Client: What stands out at this site on RutF, the NADH-FMN oxidoreductase from Actinomycetes?

Consultant: A leucine on a surface helix, with an alanine and a valine nearby and charged residues around them.

Client: The target sequence is MGVDLRVAMRNFATGVCVMSTKVDGPDGPEHDAVTVNSLTSLSLDPPLVSVCLRRDSVFLADLLVSGSWAVSILDIGASDVARAFATKREHRRAALATVSAVPGEHTGALVLDGPSWLECGLRQVVEVGDHTLLIGDVLATGSQDRRPPLVFLHGEYHAVGAGGANRHDREVRTR

The starting binder, a 77-residue minibinder, is MVESRFKELLSAFPEFEFDEREKEAIRMALEFYANSDDDEELEEAEEYLDKIAFELENEKGLSKEEFRKEFKELFEN

Folding the sequences together gives this model.
């Protein structure tokens, strides 16, 4: 009986976001986006975040060329968006053509509709086992009206609504 | 094998400095190319190489044709 990290982590609720990048190529710009739940706030001064991607991710490959990305934090209304960007590259690109998104002013990466977003520049790349940890400088942020967040728990998407009488702010400061 | 090819490739361009992002992108490109098992995987590896070459030319003036040539020569013989 070995260590089963995946089973243990199923009980750890996370937010859900879409990570996007724009890479320039000889045939013009290309966009891609992936759903992640590994976004972490690392530092406020300087403002830093991290995200983890699989080492063999083709999205990671494009991000290493572009050197920048956007993060769109999702609300409960976006569970279909979250599912669409948790698929293979060809399906993600098709989904990206159908969603409402605008290019970020600092990165050009597409920002999707949601309560908050970040634009990030790549600061550091760290190999950690079968994943790559990306540390990003936060170049810009935005937020809108408070909306019920999308939560990932037990391998499923859930709502935490204002009517649930839960804590308002679950931001965790870690270092 | 990837690290050996990586050092050889960079040595072909001694007048250029590469940052950590660029180095890691180049390592991934070498890995994709080395591990390509069919024409589709090779085509994807070629597309990725083209993106890197394009970026290096735009950012620092490194000829994309020379970079692609030196890159591919690492897999000949």
């Amino acid at each position: 009986m070995g260590v089963d990290l995946r089973v243990a982590m199923r009980n750890f609720a996370t937010g859900v976001c879409v990570m996007s990048t724009k890479v320039d190529g000889p045939d013009g710009p290309e966009h891609d986006a992936v759903t992640v739940n590994s976004l972490t706030s690392l530092s406020l001064d300087p403002p830093l975040v991290s995200v983890c991607l699989r080492r063999d991710s083709v999205f990671l490959a494009d991000l290493l060329v572009s050197g920048s990305w956007a993060v769109s934090i999702l609300d409960i209304g976006a569970s279909d968006v979250a599912r669409a960007f948790a698929t293979k590259r060809e399906h993600r690109r098709a989904a990206l053509a159908t969603v409402s998104a605008v290019p970020g002013e600092h990165t050009g990466a597409l920002v999707l509709d949601g309560p908050s977003w970040l634009e990030c520049g790549l600061r550091q790349v760290v190999e950690v086992g079968d994943h790559t940890l990306l540390i990003g400088d936060v170049l810009a942020t935005g937020s809108q009206d408070r909306r019920p967040p999308l939560v990932f728990l037990h391998g499923e998407y859930h709502a935490v609504g204002a009517g649930g009488a839960n804590r308002h702010d679950r931001e965790v400061r870690t270092r | 094998m990837v690290e050996s090819r990586f050092k050889e490739l960079l040595s072909a361009f001694p007048e250029f400095e590469f940052d950590e992002r660029e180095k890691e992108a180049i390592r991934m490109a070498l890995e994709f190319y080395a591990n390509s098992d069919d024409d589709e995987e090779l085509e994807e590896a070629e597309e990725y190489l083209d993106k890197i070459a394009f970026e290096l030319e735009n950012e620092k003036g490194l000829s994309k044709e020379e970079f692609r040539k030196e890159f591919k020569e690492l897999f000949e013989n």

How do they meet?

Consultant: The binder's second helix lies across that leucine, the target's Leu64, while its third runs past the target's Val65 toward a loop at Pro26. All structures and outcomes here come from computation, with nothing measured by experiment.

Client: Does tyrosine in place of Asp50, with arginine in place of Lys51, sacrifice binding strength?

Consultant: Yes, a great deal of predicted strength is sacrificed. Both sit on the binder's third helix. Tyr50 rests on the target's Pro26, which aspartate only grazed, but the binder's Phe54 loses that proline. Arg51 keeps lysine's contact with the target's Val23 and its salt bridges to Glu30 and Asp62, still near the positive Arg89 and Arg93. Either bulkier side chain might disturb the fit.

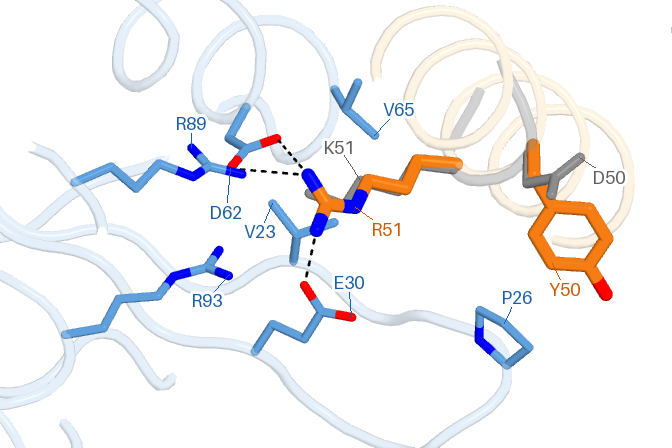
Arg51 and Tyr50 near the target's Pro26, Glu30 and Asp62, with old side chains gray, new ones orange and target residues blue. Dashes in these pictures mark polar contacts in a single prediction; the discussion ignores those that don't recur across predictions.

Client: Will the target be bound less tightly with glutamine in place of Arg21?

Consultant: Yes, less tightly, the prediction says. From the second helix, arginine hydrogen-bonds to the target's backbone at Leu64 and Val65. Glutamine still lies against Leu64 and Leu122 but loses the Val65 bond, which may matter in this design.

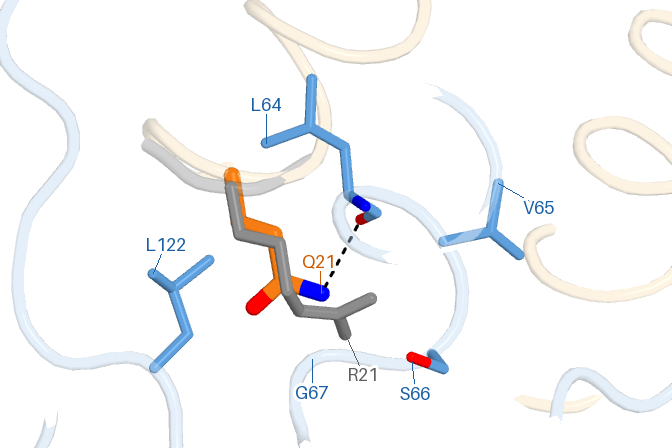
Glutamine in place of Arg21, beside the target's Leu64, Val65 and Leu122.

Client: Are glutamine in place of Glu31 and tyrosine in place of Phe54 likely to make the binder stickier?

Consultant: No, predicted binding is about unchanged. On the second helix, position 31 gives up only a faint touch on the target's Arg55. Tyr54 covers the target's Asp24, Gly25 and Pro26 as phenylalanine does, so the hydroxyl seems to add little.

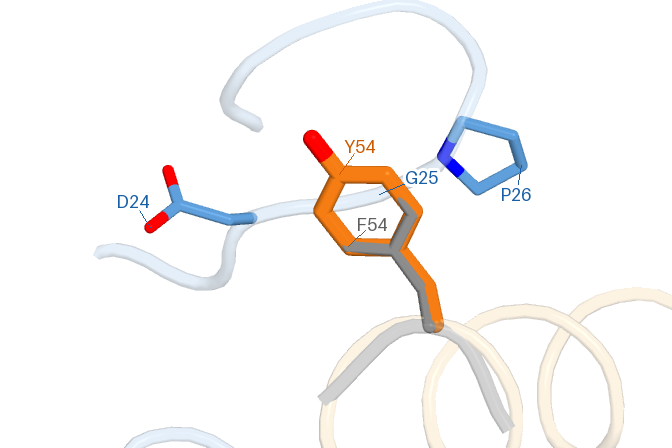
Tyrosine in place of Phe54, against the target's Asp24, Gly25 and Pro26.

Client: Does isoleucine in place of Lys51, with aspartate in place of Phe54, cost strength?

Consultant: Yes, the predicted loss is large. No reliable bound arrangement emerges, so I cannot describe new contacts. Isoleucine cannot form lysine's salt bridges, and aspartate replaces a ring with a negative charge near the target's Asp24. Either could be responsible.

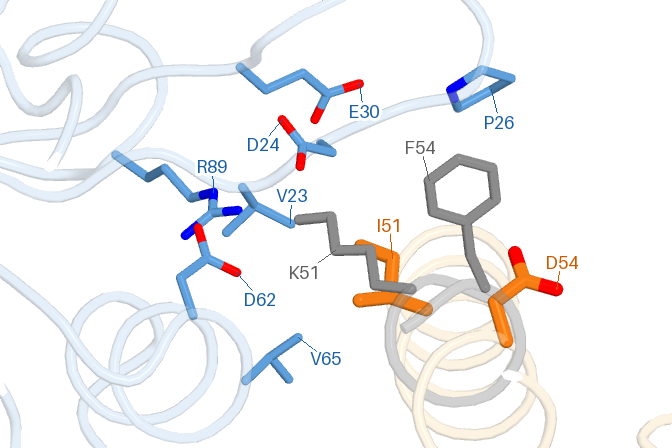
Ile51 and Asp54, with the target's Asp24, Pro26, Glu30 and Asp62.

Client: Will the hold be looser with asparagine in place of Asp50 and lysine in place of Phe54?

Consultant: Yes, it is expected to be looser. Asn50 has no lasting contact. Lys54 touches the target's Asp24 and hydrogen-bonds to the Gly25 backbone, but leaves Pro26 uncovered. A flexible chain probably replaces a flat ring poorly here, though the substitutions come together.

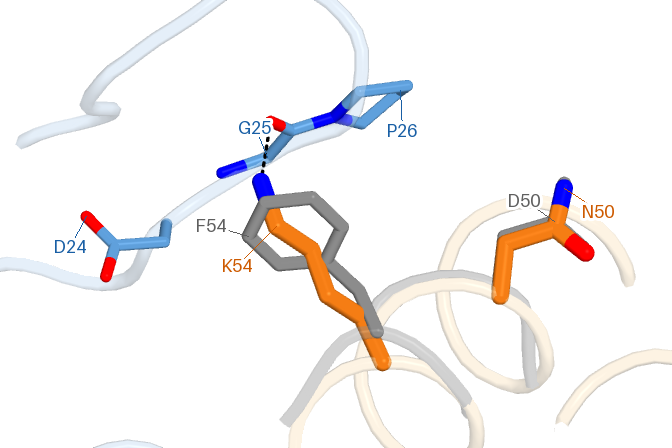
Lys54 and Asn50 by the target's Asp24, Gly25 and Pro26.

Client: Are lysine in place of Asn35 and arginine in place of Glu47 likely to make it stickier?

Consultant: Yes, likely stickier by the prediction, and this pair becomes the incumbent, the best design so far. Neither position, on the second and third helices respectively, holds a steady target contact before or after, so contacts don't explain the gain. Making this acidic binder less negative may help.

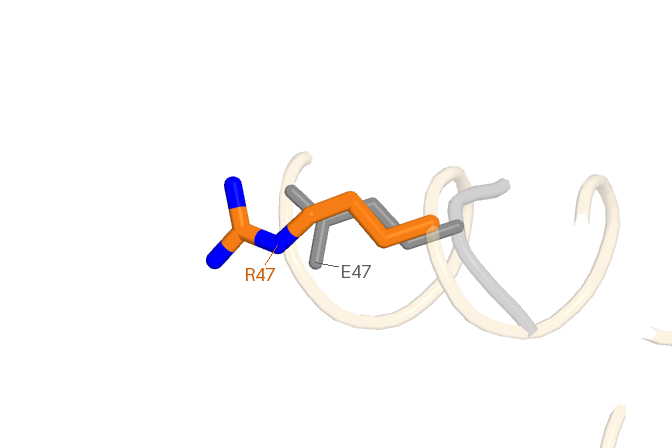
Arginine in place of Glu47, with no target residue close enough to draw.

Client: Does glutamine in place of Glu59 sacrifice strength?

Consultant: No, computed strength is preserved, and the incumbent stays. Neither residue engages the target from this spot on the third helix. Evidently removing a negative charge does not help everywhere.

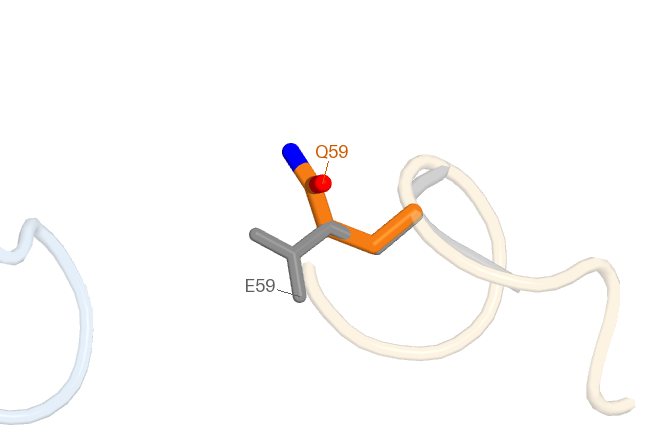
Glutamine in place of Glu59, with no target residue within drawing range.

Client: Will the target be bound less tightly with tyrosine in place of Glu55?

Consultant: No, more tightly in the model, and the substitution is carried forward. Both residues reach from the third helix to the target's Val65. An aromatic ring presumably covers that nonpolar side chain better than a charged glutamate does.

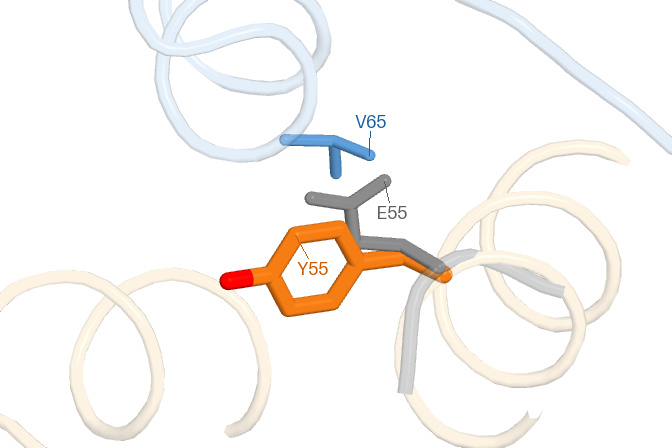
Tyrosine in place of Glu55, next to the target's Val65.

Client: Are leucine in place of Glu24 and phenylalanine in place of Tyr48 likely to add stickiness?

Consultant: Yes, the binder is predicted to be stickier, and both join the incumbent. On the second helix, Glu24 lay on the target's Leu64 but close to the like-charged Glu127. Leucine contacts both without that repulsion, and the binder's Ala25 settles against Leu64. On the third helix, Phe48 keeps tyrosine's contacts with the target's Ala61 and Val65 but loses the hydrogen bond to the Ala61 backbone. A more hydrophobic contact surface plausibly helps, though neither substitution can be credited alone.

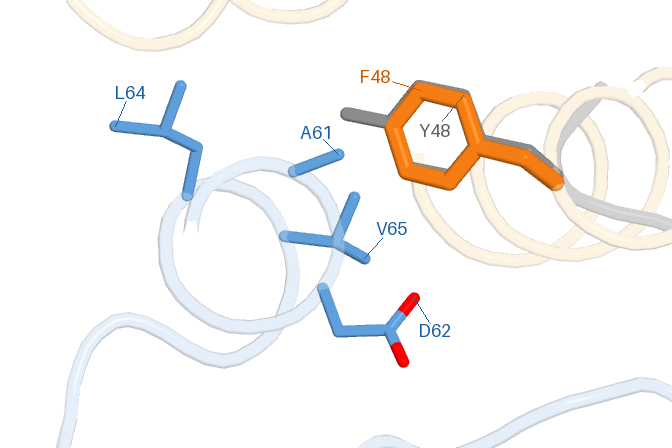
Phenylalanine in place of Tyr48, by the target's Ala61 and Val65.

Client: On this incumbent, does glutamine in place of Arg21 sacrifice strength?

Consultant: No, this time predicted strength is preserved, with no gain to adopt. Glutamine again loses the bond to the target's Val65 and keeps the one to Leu64. It also leans on Leu64, which arginine no longer does. Perhaps the improved interface depends less on this arginine.

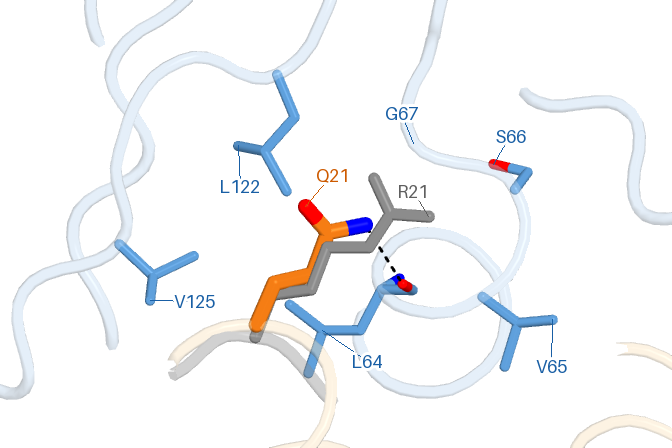
Glutamine in place of Arg21, near the target's Leu64, Val65 and Leu122.

Client: Will binding be less tight with isoleucine in place of Ala25 and methionine in place of Glu31?

Consultant: Yes, less tight as modelled. On the second helix, Ile25 adds the target's Val65 to alanine's Leu64 contact. Met31 trades the salt bridge that glutamate now makes with the target's Arg55 for contact with Asp56. Crowding or the lost bridge could explain it; this step cannot say which.

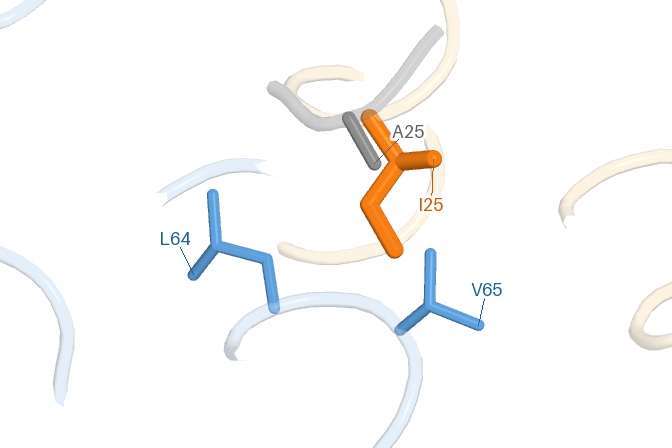
Isoleucine in place of Ala25, against the target's Leu64 and Val65.

Client: Is serine in place of Arg47 likely to make the binder stickier?

Consultant: No, likely unchanged, according to the prediction. Arginine now sits near the target's positive Arg93, while serine makes no stable contact. Relieving that possible repulsion brings no clear benefit, and the earlier gain does not seem to need arginine specifically.

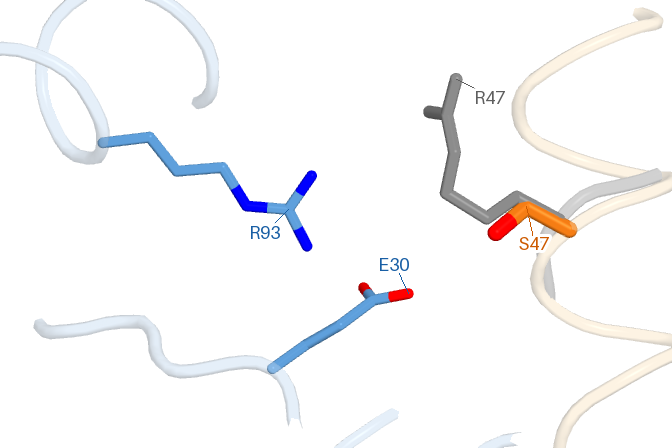
Serine in place of Arg47, with the target's Glu30 and Arg93.

Client: Does valine in place of Arg21, with tyrosine in place of Asp50, give up strength?

Consultant: No, expected strength holds level, and neither is kept. Valine loses the backbone hydrogen bonds but nestles against the target's Leu64, Leu122 and Val125. Tyr50 extends aspartate's Pro26 contact to Gly25, and the binder's Arg47 gains a salt bridge to the target's Asp27. Tyr50 being tolerated casts suspicion on Arg51 in the first step, though the surrounding design differs.

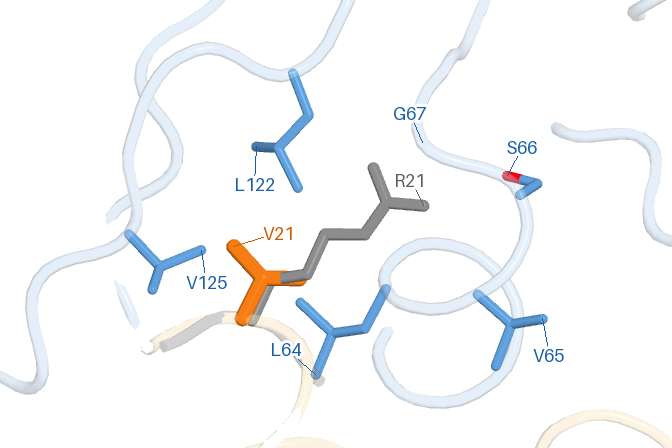
Valine in place of Arg21, among the target's Leu64, Leu122 and Val125.

Client: Will the target be held less tightly with glutamine in place of Arg21 and methionine in place of Glu31?

Consultant: No, about equally tightly in the prediction. Gln21 again forgoes the bond to the target's Val65, and Met31 leaves Arg55 for Asp56. The nonpolar contacts may be enough to carry the interface without those polar links.

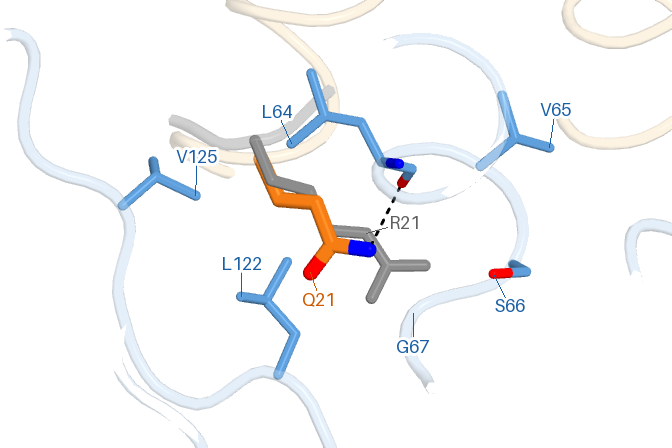
Glutamine in place of Arg21, alongside the target's Leu64 and Val65.

Client: Is methionine in place of Glu31, on its own, likely to make it stickier?

Consultant: No, computed binding is much the same, so glutamate stays. Exchanging the salt bridge to the target's Arg55 for contact with Asp56 appears neutral. That points to Ile25 as the problem in the earlier pair, probably because the space beside the target's Leu64 is tight.

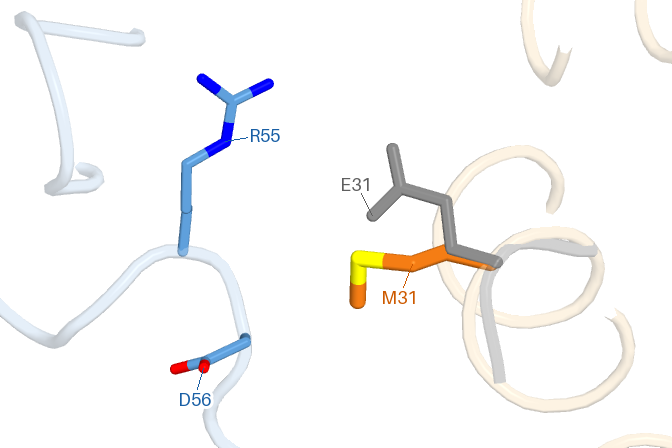
Methionine in place of Glu31, near the target's Arg55 and Asp56.

Client: Does arginine in place of Glu20, with tyrosine in place of Phe32, sacrifice strength?

Consultant: Yes, predicted strength falls. Both are on the second helix. Arg20 hydrogen-bonds to the backbone of the target's Val125, which glutamate only brushed. Tyr32 keeps the ring's contacts with the target's Val58 and Ala61 and adds a bond to the Ser57 backbone. These contacts don't explain the loss, but new hydrogen bonds must repay the cost of shedding water, and these may not.

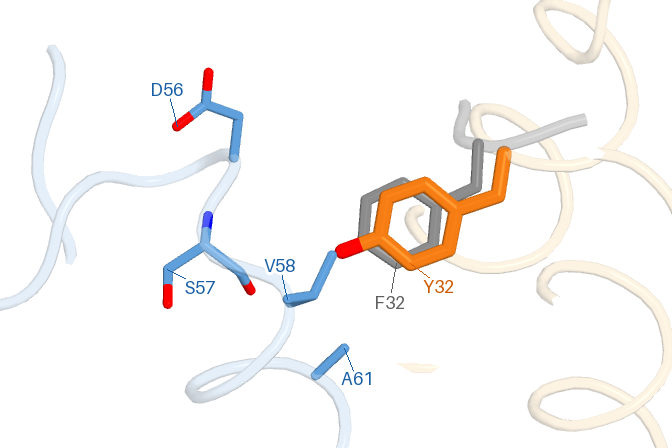
Tyrosine in place of Phe32, by the target's Ser57, Val58 and Ala61.

Client: Will the grip loosen with asparagine in place of Ile52 and tyrosine in place of Phe54?

Consultant: Yes, the modelled grip is looser. Position 52, on the third helix, only skims the target's Val65 either way, and Tyr54 keeps phenylalanine's contacts. Elsewhere, the binder's Arg21 loses its Val65 bond while gaining contact with Leu64, and its Leu24 leaves the target's Glu127. Since Tyr54 was tolerated before, I suspect asparagine unsettles the packing between the binder's own helices.

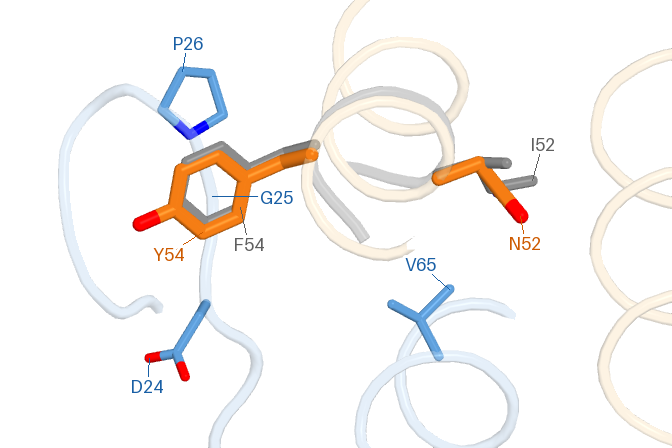
Tyr54 and Asn52, with the target's Asp24, Gly25, Pro26 and Val65.

Client: Are phenylalanine in place of Leu24 and glutamine in place of Glu31 likely to make it stickier?

Consultant: No, it is predicted to be less sticky. Phe24 adds the target's Val125 to leucine's contacts, but the binder's Ala25 comes off Leu64 and its Phe32 picks up the target's Asp56. Gln31 loses the Arg55 salt bridge, which methionine gave up harmlessly. The likelier cause is the larger ring shifting the helix.

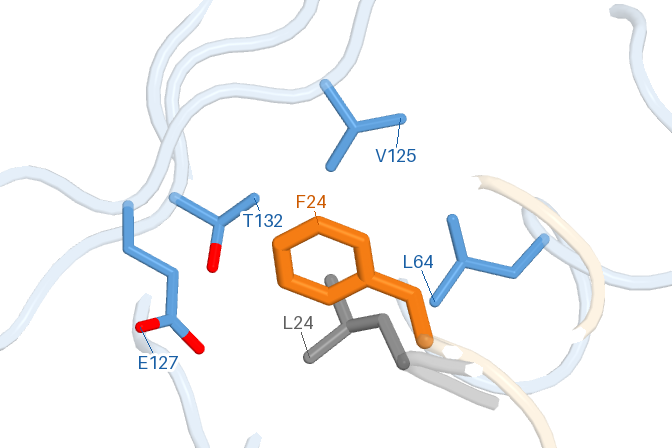
Phenylalanine in place of Leu24, among the target's Leu64, Val125 and Glu127.

Client: Which design comes out best overall?

Consultant: The incumbent carrying Leu24, Lys35, Arg47, Phe48 and Tyr55. Its interface is modelled with confidence, and its predicted binding is far better than the starting design's.

Its sequence is MVESRFKELLSAFPEFEFDEREKLAIRMALEFYAKSDDDEELEEAERFLDKIAFYLENEKGLSKEEFRKEFKELFEN

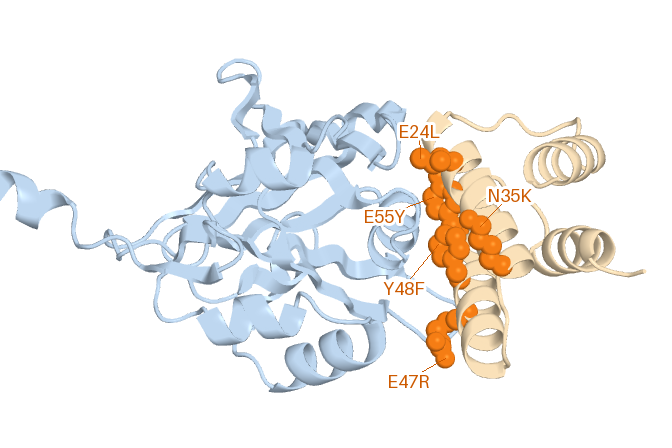
The whole final complex, target pale blue and binder pale orange, with side chains that differ from the start as orange spheres.

Client: So what does this target want from a binder?

Consultant: The predictions favor close nonpolar cover of the target's helix from Val58 to Val65. The binder supplies leucine at 24 and a small alanine at 25 against the target's Leu64, and rings at 48 and 55 against Val65. Its Phe32 and its Met28, which was never varied, lie on the target's Ala61. The predictions also favor an aromatic ring at binder position 54 over the target's Pro26 loop, lysine at 51 between the target's Glu30 and Asp62, and a hydrophobic residue at 52, though that evidence comes from paired substitutions.

Binder positions 31, 47 and 59 tolerate change, as does 21 in the improved design. The predictions lean against extra bulk at 24 or 25, charge at 54, replacing Lys51, and glutamate at 55 or beside the target's Glu127. They give no support to adding polar groups merely to gain hydrogen bonds.